Side-chain changes in an antibody Fv designed against a GIY-YIG nuclease family protein

A valine in the loop just beyond the last helix of the target, a GIY-YIG nuclease family protein from Xanthomonadaceae, lay against both chains of the starting antibody Fv. The site around it took in a neighbouring leucine, a β-strand, part of another helix and the proline-rich N-terminal segment.

Target sequence: MPDNPPMVAEPAPWYVYLLECRNGSYYAGISNDVEARFQAHLAGKGARYTRANPPVKLLASRAYPDRATASKAEWQLKRQPRARKLAWLLAVEPVLLA

Starting design: VH: EVQLVQSGAEVKKPGDSLKISCKGSGYYLSVSWIGWVRQKPGKGLEWMGIIYFYNSNTRYSPSSLGQVSISVDKSISTAYLQWSSLKASDTAMYYCARFDPFHLGFKETLTIYYWGQGTLVTVSS VL: QSVLTQPPSVSAAPGQKVTISCSGSNSIDENYVISWYQQLPETAPKLLIYENSLRPSGIPDRFSGSKSGTSATLGITGLQTGDEADYYCGTYDSSKKRFVFGTGTKVTVL

This is the structural model for those sequences.
């Protein structure tokens, strides 16, 4: 039987990601390797905030075409109320960045 | 706005080759997947395969693997579905569909948010 | 085996409620995310429900979705003649990198 083509390894796109911290707060960031970045946060090497408020889980992430676009999206995500952050990140129609 | 515009209807004979197209527009297409969905007359929807615009990674359903080819031309934002030799059983409506990925935790999730208008392919002697 | 099973048809009078089940096989992770698609006669499908229960803009709240374990349900209240269509559930199996549609349900308004 024929096999599916092999997956080609490529540099990952930039992601915006959202963490839940032990104190119940959310932390937003960008990375081109979300798993490695999450491990850095778990090890206390990610950010000042997550050293004080350790992460408990990765909630979600989404790819953006480039780092600049991801940075703009991260900035807008940080301005969302906590109750709307996850829904904002997962919206069907992503926010357009000027 | 997001749009998927497919090539026009085709009337073919068994053994003919065919390449149909799906031109995408709208934001963030470069990090989206395009999939092809077949609907044979009077039947349900059947996913055929999917391609990632970012790197052209492709995955075929078991029934489509070795039977069709899916490709993209990123320079014109277009995905293709191609047969080298059509069969009468290939008579169907073919939809392209745009999947916008995200992850819940580390689990990749895809949902079809946008559909093309369909390309009717009729294969008869 | 990646199969999403739906009843072949359901029917009710205008104004009534119908529900459509979508049951997964054991090869689909119980944490999977279900979407629902409406296909009106002779048209392309459109997204009706995503992420198990969310409605895109323009979908009225008489359409609802829910999920429990490996089973999902689409509900339609206030049934209208314009709701006569085929309805499909769908999910992405991330381990096999393939999308799976349900078997489809025809809704008839009596």
């Amino acid at each position: 039987m024929p096999d599916n083509p092999p997956m080609v390894a490529e540099p990952a796109p930039w992601y915006v990601y959202l963490l839940e911290c032990r104190n119940g707060s959310y932390y937003a960031g960008i990375s081109n390797d979300v798993e490695a970045r999450f491990q850095a946060h778990l090890a206390g090497k990610g950010a000042r905030y997550t050293r004080a408020n350790p992460p408990v889980k990765l909630l979600a992430s989404r790819a953006y075409p480039d780092r600049a676009t991801a940075s703009k999206a991260e900035w807008q995500l940080k301005r969302q109320p906590r109750a709307r952050k996850l829904a904002w990140l997962l919206a069907v129609e992503p926010v357009l960045l000027a | 706005e997001v749009q998927l515009v497919q090539s026009g209807a085709e009337v073919k004979k068994p053994g003919d080759s065919l390449k149909i197209s799906c031109k995408g527009s709208g934001y963030y297409l470069s990090v989206s997947w395009i999939g092809w969905v077949r609907q044979k007359p009077g039947k349900g929807l059947e996913w055929m395969g999917i391609i990632y615009f970012y790197n052209s990674n492709t995955r075929y359903s078991p029934s489509s693997l070795g039977q069709v080819s899916i490709s993209v031309d990123k320079s014109i934002s277009t995905a293709y579905l191609q047969w080298s030799s059509l069969k009468a059983s290939d008579t169907a409506m073919y939809y392209c569909a745009r999947f916008d990925p995200f992850h819940l935790g580390f689990k990749e999730t895809l949902t079809i948010y946008y559909w093309g208008q369909g390309t009717l392919v009729t294969v008869s002697s | 085996q990646s199969v999403l099973t739906q009843p072949p048809s359901v029917s009710a009078a205008p104004g009534q409620k119908v529900t459509i089940s979508c049951s997964g096989s054991n090869s689909i992770d119980e944490n999977y995310v279900i979407s629902w698609y409406q296909q009106l006669p002779e048209t392309a499908p459109k997204l009706l429900i995503y992420e198990n229960s969310l409605r895109p803009s323009g979908i009225p709240d008489r359409f609802s979705g829910s999920k429990s374990g490996t089973s999902a349900t689409l509900g339609i209240t206030g049934l209208q003649t314009g709701d006569e269509a085929d309805y499909y559930c769908g999910t992405y199996d991330s381990s096999k990198k393939r999308f799976v549609f349900g078997t489809g349900t025809k809704v008839t308004v009596l």

Antibody residues are marked HC (heavy chain) or LC (light chain) and numbered sequentially along each chain; unmarked residues belong to the target. Every structure, and every gain, loss or lack of change in binding, was estimated by computation rather than measured. Each trial was made on, and compared with, the best design up to that point, called the working design.

Trial 1 introduced HC N57A in CDR-H2, where the asparagine had rested against Met7 and hydrogen-bonded to the backbone of Val8. Predicted affinity was essentially unchanged, and the mutation was not kept. The alanine made no stable contact, although hydrogen bonds appeared elsewhere, from HC Tyr27 to Asp66 and from HC Tyr113 to the Leu90 backbone. The asparagine's hold on the N-terminal segment was probably worth little or easily compensated.

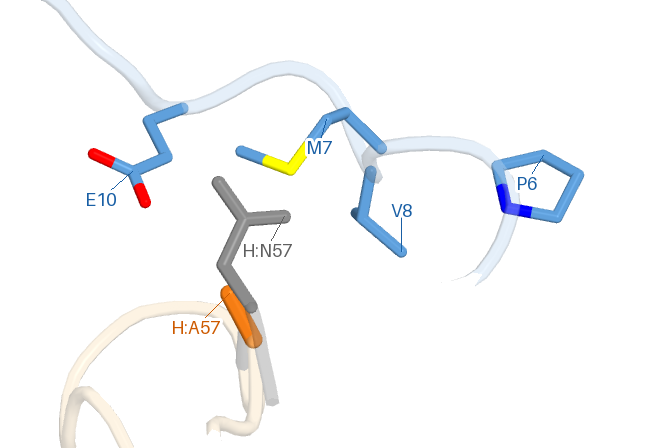
HC N57A near Met7 and Val8, with the old side chain in gray, the new one in orange and target residues in blue. In every panel, a dashed line is a polar contact in that particular model; the discussion ignores those that don't recur across predictions.

Trial 2 made HC G105M in CDR-H3, at a glycine whose backbone was hydrogen-bonded to that of Leu59 in the target strand. The variant was predicted to bind far worse. The methionine only grazed Leu58 and Leu59, and the hydrogen bond was gone. Glycine permits close approach and backbone angles that other residues disfavor, either of which may have been needed to pair with the strand.

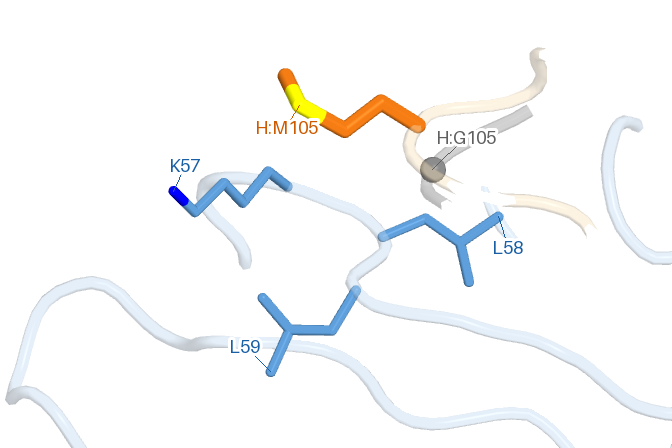
HC G105M with target Lys57, Leu58 and Leu59.

Trial 3 combined HC V31Y, at a CDR-H1 valine lying against Ala63, Tyr64 and Pro65, with HC G105Y, at the glycine paired with Leu59. Predicted affinity was much lower, and the complex could not be modelled reliably. Given the methionine result, losing the glycine was a plausible cause, though crowding by HC Tyr31 could also have contributed.

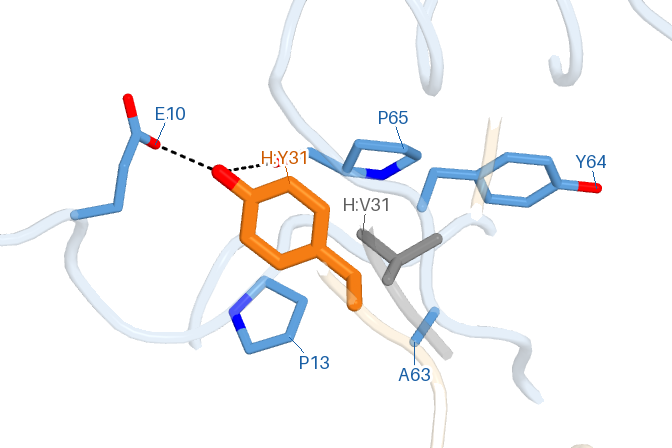
HC V31Y with target Pro13, Ala63, Tyr64 and Pro65.

In trial 4, HC R59Q replaced an arginine that touched Asn4, and HC F106H replaced a phenylalanine seated against Glu35, Phe38 and Leu58. The pair was predicted to bind worse. The glutamine scarcely reached Asn4, while the histidine stayed against Phe38 and Leu58 and hydrogen-bonded to Glu35. A polar ring may have suited this largely hydrophobic patch less well despite the new bond, but the effects of the two mutations were not separated.

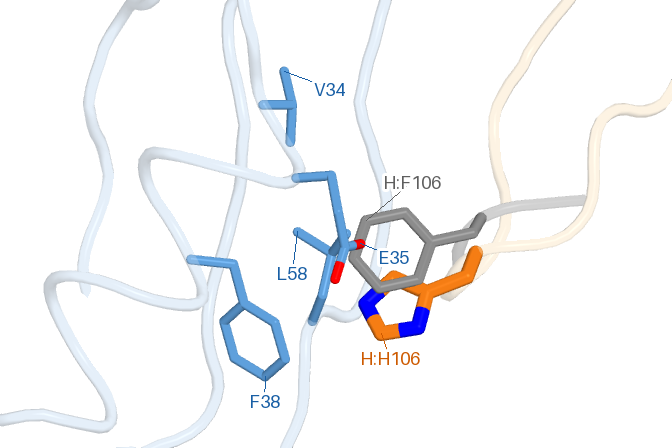
HC F106H with target Val34, Glu35, Phe38 and Leu58.

Trial 5 paired HC N57F, at the asparagine beside Met7 and Val8, with HC F106V, at the ring contacting Glu35, Phe38 and Leu58. Predicted affinity fell sharply, and no dependable binding arrangement emerged. Valine may have been too short to span the patch between helix and strand, although harm from the bulky HC Phe57 could not be excluded.

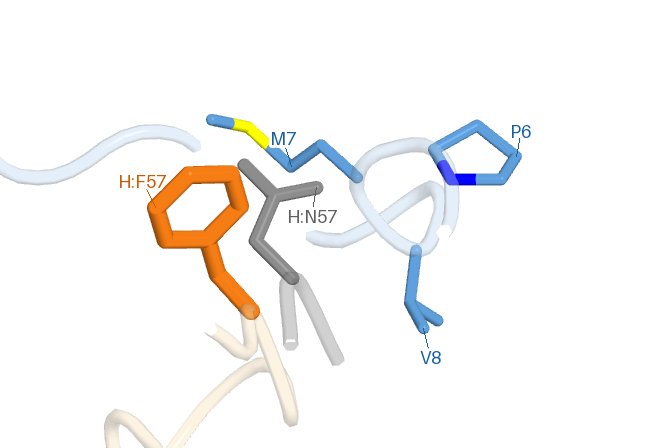
HC N57F with target Pro6, Met7 and Val8.

Trial 6 tested HC L104D, at a CDR-H3 leucine in contact with Leu90. This variant was predicted to bind much worse. Its placement on the target was too uncertain to assign contacts. A likely explanation was the cost of stripping water from a carboxylate next to a nonpolar side chain.

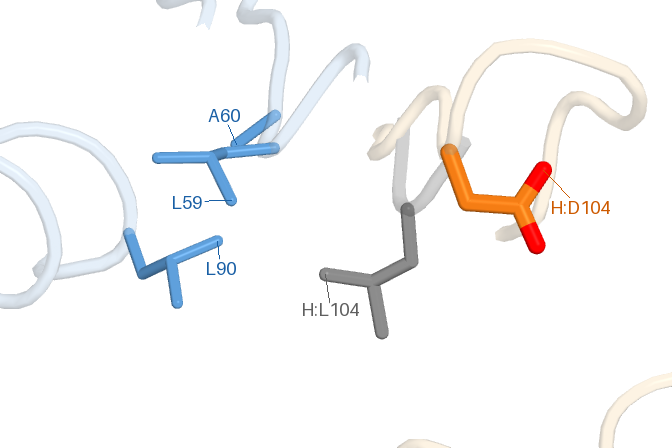
HC L104D with target Leu59, Ala60 and Leu90.

Trial 7, LC Y50F, removed the hydroxyl from a framework tyrosine that leaned on Val92. Predicted affinity was lower. The phenylalanine touched both Leu90 and Val92, but elsewhere HC Tyr54 lost its hydrogen bond to the Pro11 backbone and its contact with Pro13. The local contacts did not explain the decline; the hydroxyl may have influenced how the whole Fv sat.

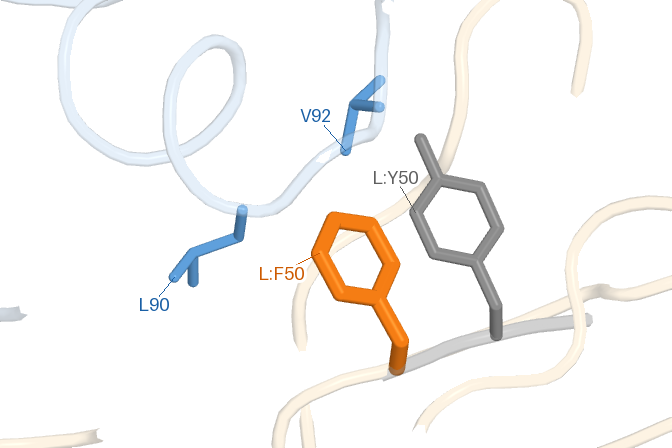
LC Y50F with target Leu90 and Val92.

Trial 8 placed HC N57V at the asparagine that engaged Met7 and Val8. The variant was predicted to bind about as well as the working design, which was still the starting sequence. The Fv shifted, the valine just brushed Asn4, and HC Arg59 and HC Tyr60 gave up contacts in the Asn4–Pro5 stretch, while LC Leu54 reached Ala87. This again suggested that the far N terminus contributed little.

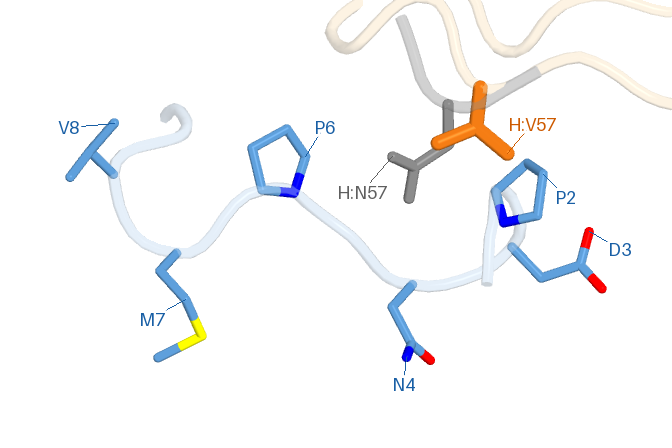
HC N57V with target Asn4, Pro6, Met7 and Val8.

Trial 9 made two CDR-H3 mutations: HC D100L, at an aspartate in marginal contact with Val92, and HC F102Y, at a phenylalanine lying on Arg62 and Leu90. Predicted affinity was higher, and both entered the working design. HC Leu100 packed against Arg62 and Val92, HC Tyr102 retained Leu90, and LC Leu47 also met Val92, while contacts of HC Asn57 and HC Arg59 with the N-terminal segment lapsed. Replacing a charge with a hydrophobic side chain beside Val92 offered a reasonable explanation, although this trial could not apportion the gain.

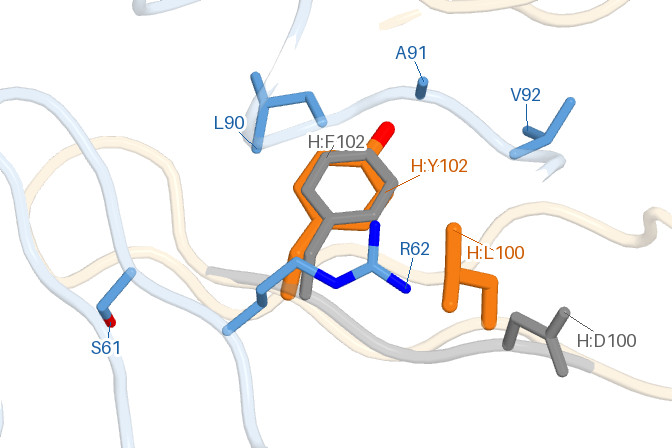
HC D100L and HC F102Y with target Arg62, Leu90 and Val92.

Trial 10 introduced LC Y50L at the tyrosine, which now contacted Ala91 and Val92. The result was a far lower predicted affinity. The leucine sat against Leu90 and Ala91, the Fv moved, and HC Leu100 also lost Val92. A new salt bridge between HC Arg98 and Glu93 did not make up the difference. The tyrosine probably helped maintain an orientation in which both chains enclosed Val92.

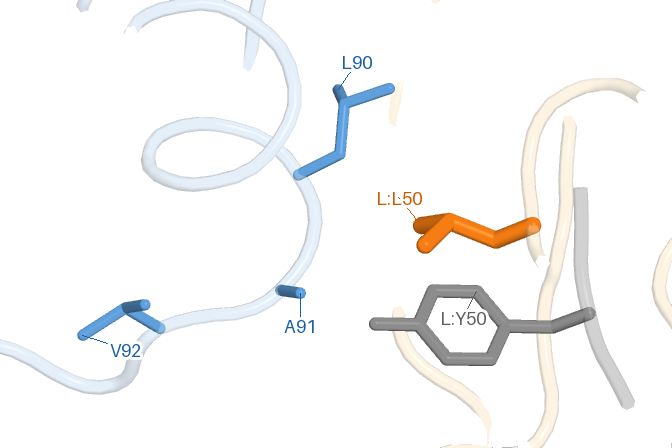
LC Y50L with target Leu90, Ala91 and Val92.

Trial 11 introduced HC Y113A in CDR-H3, at another tyrosine touching Val92. The variant was predicted to bind better and became the working design. The alanine still contacted Val92, and neighbouring HC Tyr114 gained a hydrogen bond to the Val92 backbone. In CDR-H1, HC Val31 picked up Tyr64 and HC Tyr28 released Pro94. Removing the ring may have let the target loop settle closer without sacrificing the nonpolar contact.

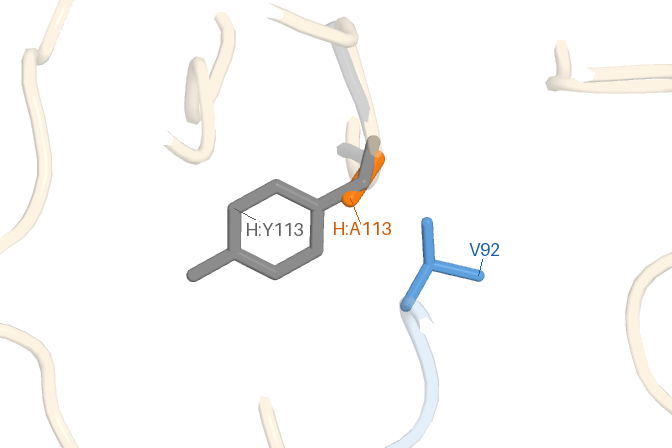
HC Y113A with target Val92.

Trial 12 combined HC Y102F, a reversion at the ring lying on Leu90, with LC R55L, at a CDR-L2 arginine that had no persistent target contact. Predicted affinity stayed about level, and neither was retained. The phenylalanine touched Arg62 and Leu90, HC Leu104 regained Leu90, and LC Leu55 remained unengaged. The hydroxyl of HC Tyr102 thus seemed dispensable, pointing indirectly to HC D100L as the more useful mutation in trial 9.

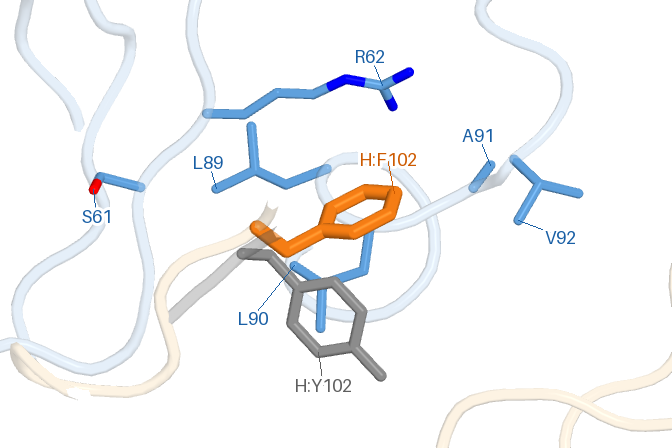
HC Y102F with target Arg62 and Leu90.

In trial 13, LC E30G removed a CDR-L1 glutamate side chain that made no lasting contact with the target. There was no appreciable change in predicted affinity, and the working design stood. The glycine was equally uninvolved, as would be expected for a position outside the interface.

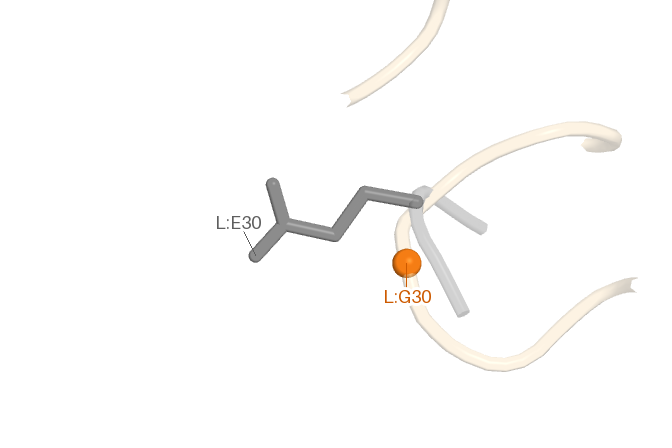
LC E30G, with no target residue near enough to be shown.

Trial 14 made HC Y28L at a CDR-H1 tyrosine resting on Tyr64, Pro65 and Thr69. The variant was predicted to bind comparably and was not adopted. The leucine kept Tyr64 and Pro65 but not Thr69, suggesting that nonpolar cover of the first two sufficed and did not require an aromatic ring.

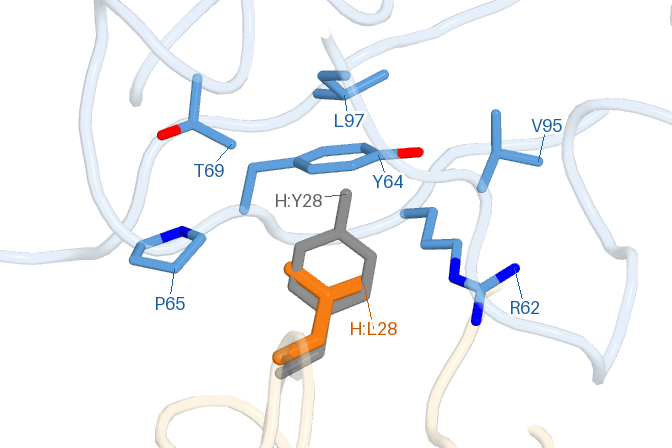
HC Y28L with target Tyr64, Pro65 and Thr69.

Trial 15 joined HC S30H, at a serine that skimmed Pro65, with HC H103F, at a histidine whose backbone was hydrogen-bonded to that of Ser61. Predicted affinity hardly moved, so neither was carried forward. HC His30 reached Glu10 and Pro65, while HC Val31 lost Pro65, perhaps an even exchange. HC Phe103 preserved the bond to Ser61, consistent with a position that acted mainly through its backbone.

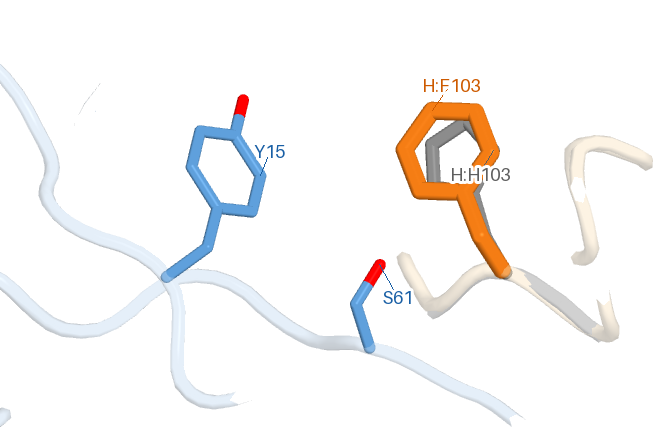
HC H103F with target Tyr15 and Ser61.

Trial 16 introduced HC L104M, at a leucine then only lightly touching Leu59, Ala60 and Leu90, and LC Y50M, at the tyrosine on Ala91 and Val92. Together they were predicted to bind worse. HC Met104 packed against Ala60 and Leu90, but LC Met50 contacted only Leu90. HC Ala113 also lost Val92, and LC Ser57 lost its backbone hydrogen bond to Glu93. A loosened hold on this loop would fit the earlier replacements of LC Tyr50, though the effect of HC L104M alone remained unknown.

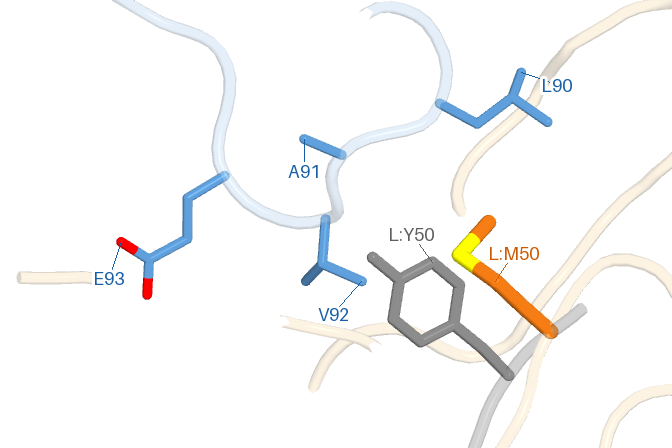
LC Y50M with target Leu90, Ala91, Val92 and Glu93.

Trial 17 applied HC N57A to the current working design, in which the asparagine no longer had a stable target partner. Predicted affinity was much the same, and the mutation was left out. The alanine found no partner either, so this side chain appeared unimportant in both backgrounds.

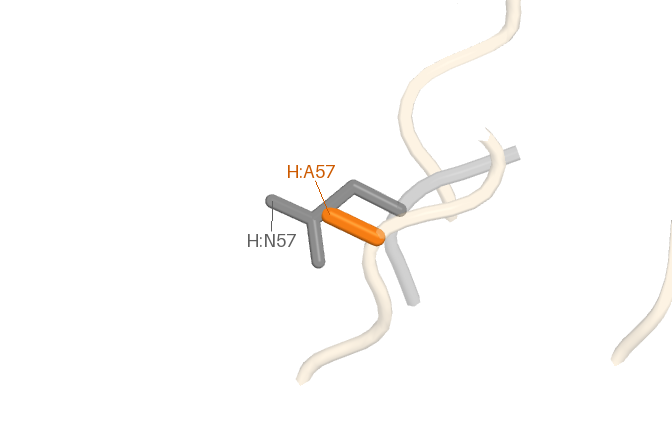
HC N57A, with no target residue within drawing range.

Trial 18 tested HC Y52R at a CDR-H2 tyrosine on the fringe of Pro13 and Ala63. The variant was predicted to bind neither clearly better nor worse and was not kept. The arginine made the same glancing contacts. Elsewhere, HC Tyr27 gained Pro65 and Thr69, while contacts with Ala12, Ala91 and Glu93 were lost. The position was probably peripheral enough to accommodate a charge.

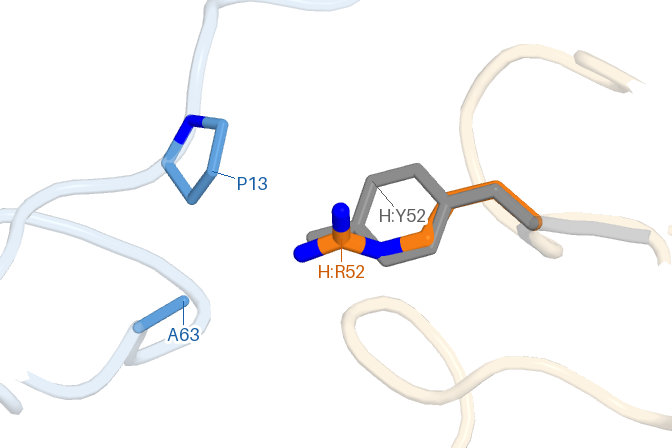
HC Y52R with target Pro13 and Ala63.

The best design overall was that of trial 11, carrying HC D100L, HC F102Y and HC Y113A. It was predicted to bind far better than the starting design, and its interface was modelled with confidence.

Final design: VH: EVQLVQSGAEVKKPGDSLKISCKGSGYYLSVSWIGWVRQKPGKGLEWMGIIYFYNSNTRYSPSSLGQVSISVDKSISTAYLQWSSLKASDTAMYYCARFLPYHLGFKETLTIAYWGQGTLVTVSS VL: QSVLTQPPSVSAAPGQKVTISCSGSNSIDENYVISWYQQLPETAPKLLIYENSLRPSGIPDRFSGSKSGTSATLGITGLQTGDEADYYCGTYDSSKKRFVFGTGTKVTVL

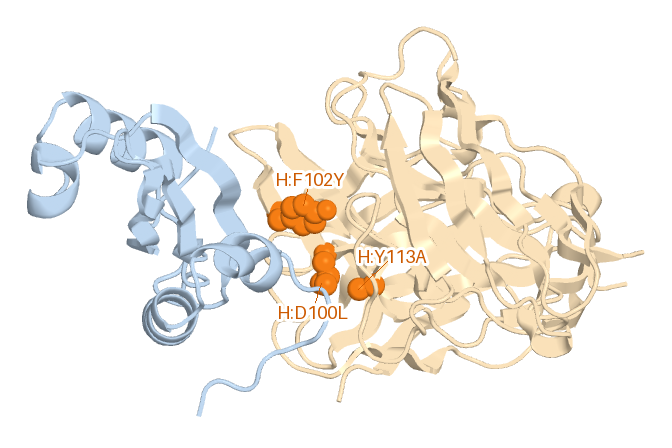
The final complex, with the target in pale blue, the Fv in pale orange and side chains that differ from the start as orange spheres.

Taken together, the predictions favored a binder that surrounded Val92 with uncharged side chains of fitting size: leucine at HC 100, a small residue such as alanine at HC 113, and LC Leu47 and LC Tyr50. Hydrogen bonds from HC Tyr114 to the Val92 backbone and from the LC Ser57 backbone to Glu93 bordered this cluster. They also favored a CDR-H3 paired with the target strand at Ser61 and Leu59, through the backbones of HC 103 and a glycine at HC 105. Around that pairing, the preferred designs had tyrosine or phenylalanine at HC 102 against Leu90, leucine at HC 104, and phenylalanine at HC 106 against Phe38 and Leu58, the last supported only by paired mutations. Tyrosine or leucine at HC 28, with HC Val31, covered Tyr64 and Pro65, and HC Tyr54 lay along Pro11 to Pro13. Contacts with the far N terminus appeared expendable. The predictions argued against a large side chain at HC 105, a negative charge at HC 104, replacement of LC Tyr50 even by phenylalanine and, less certainly, a smaller or more polar residue at HC 106.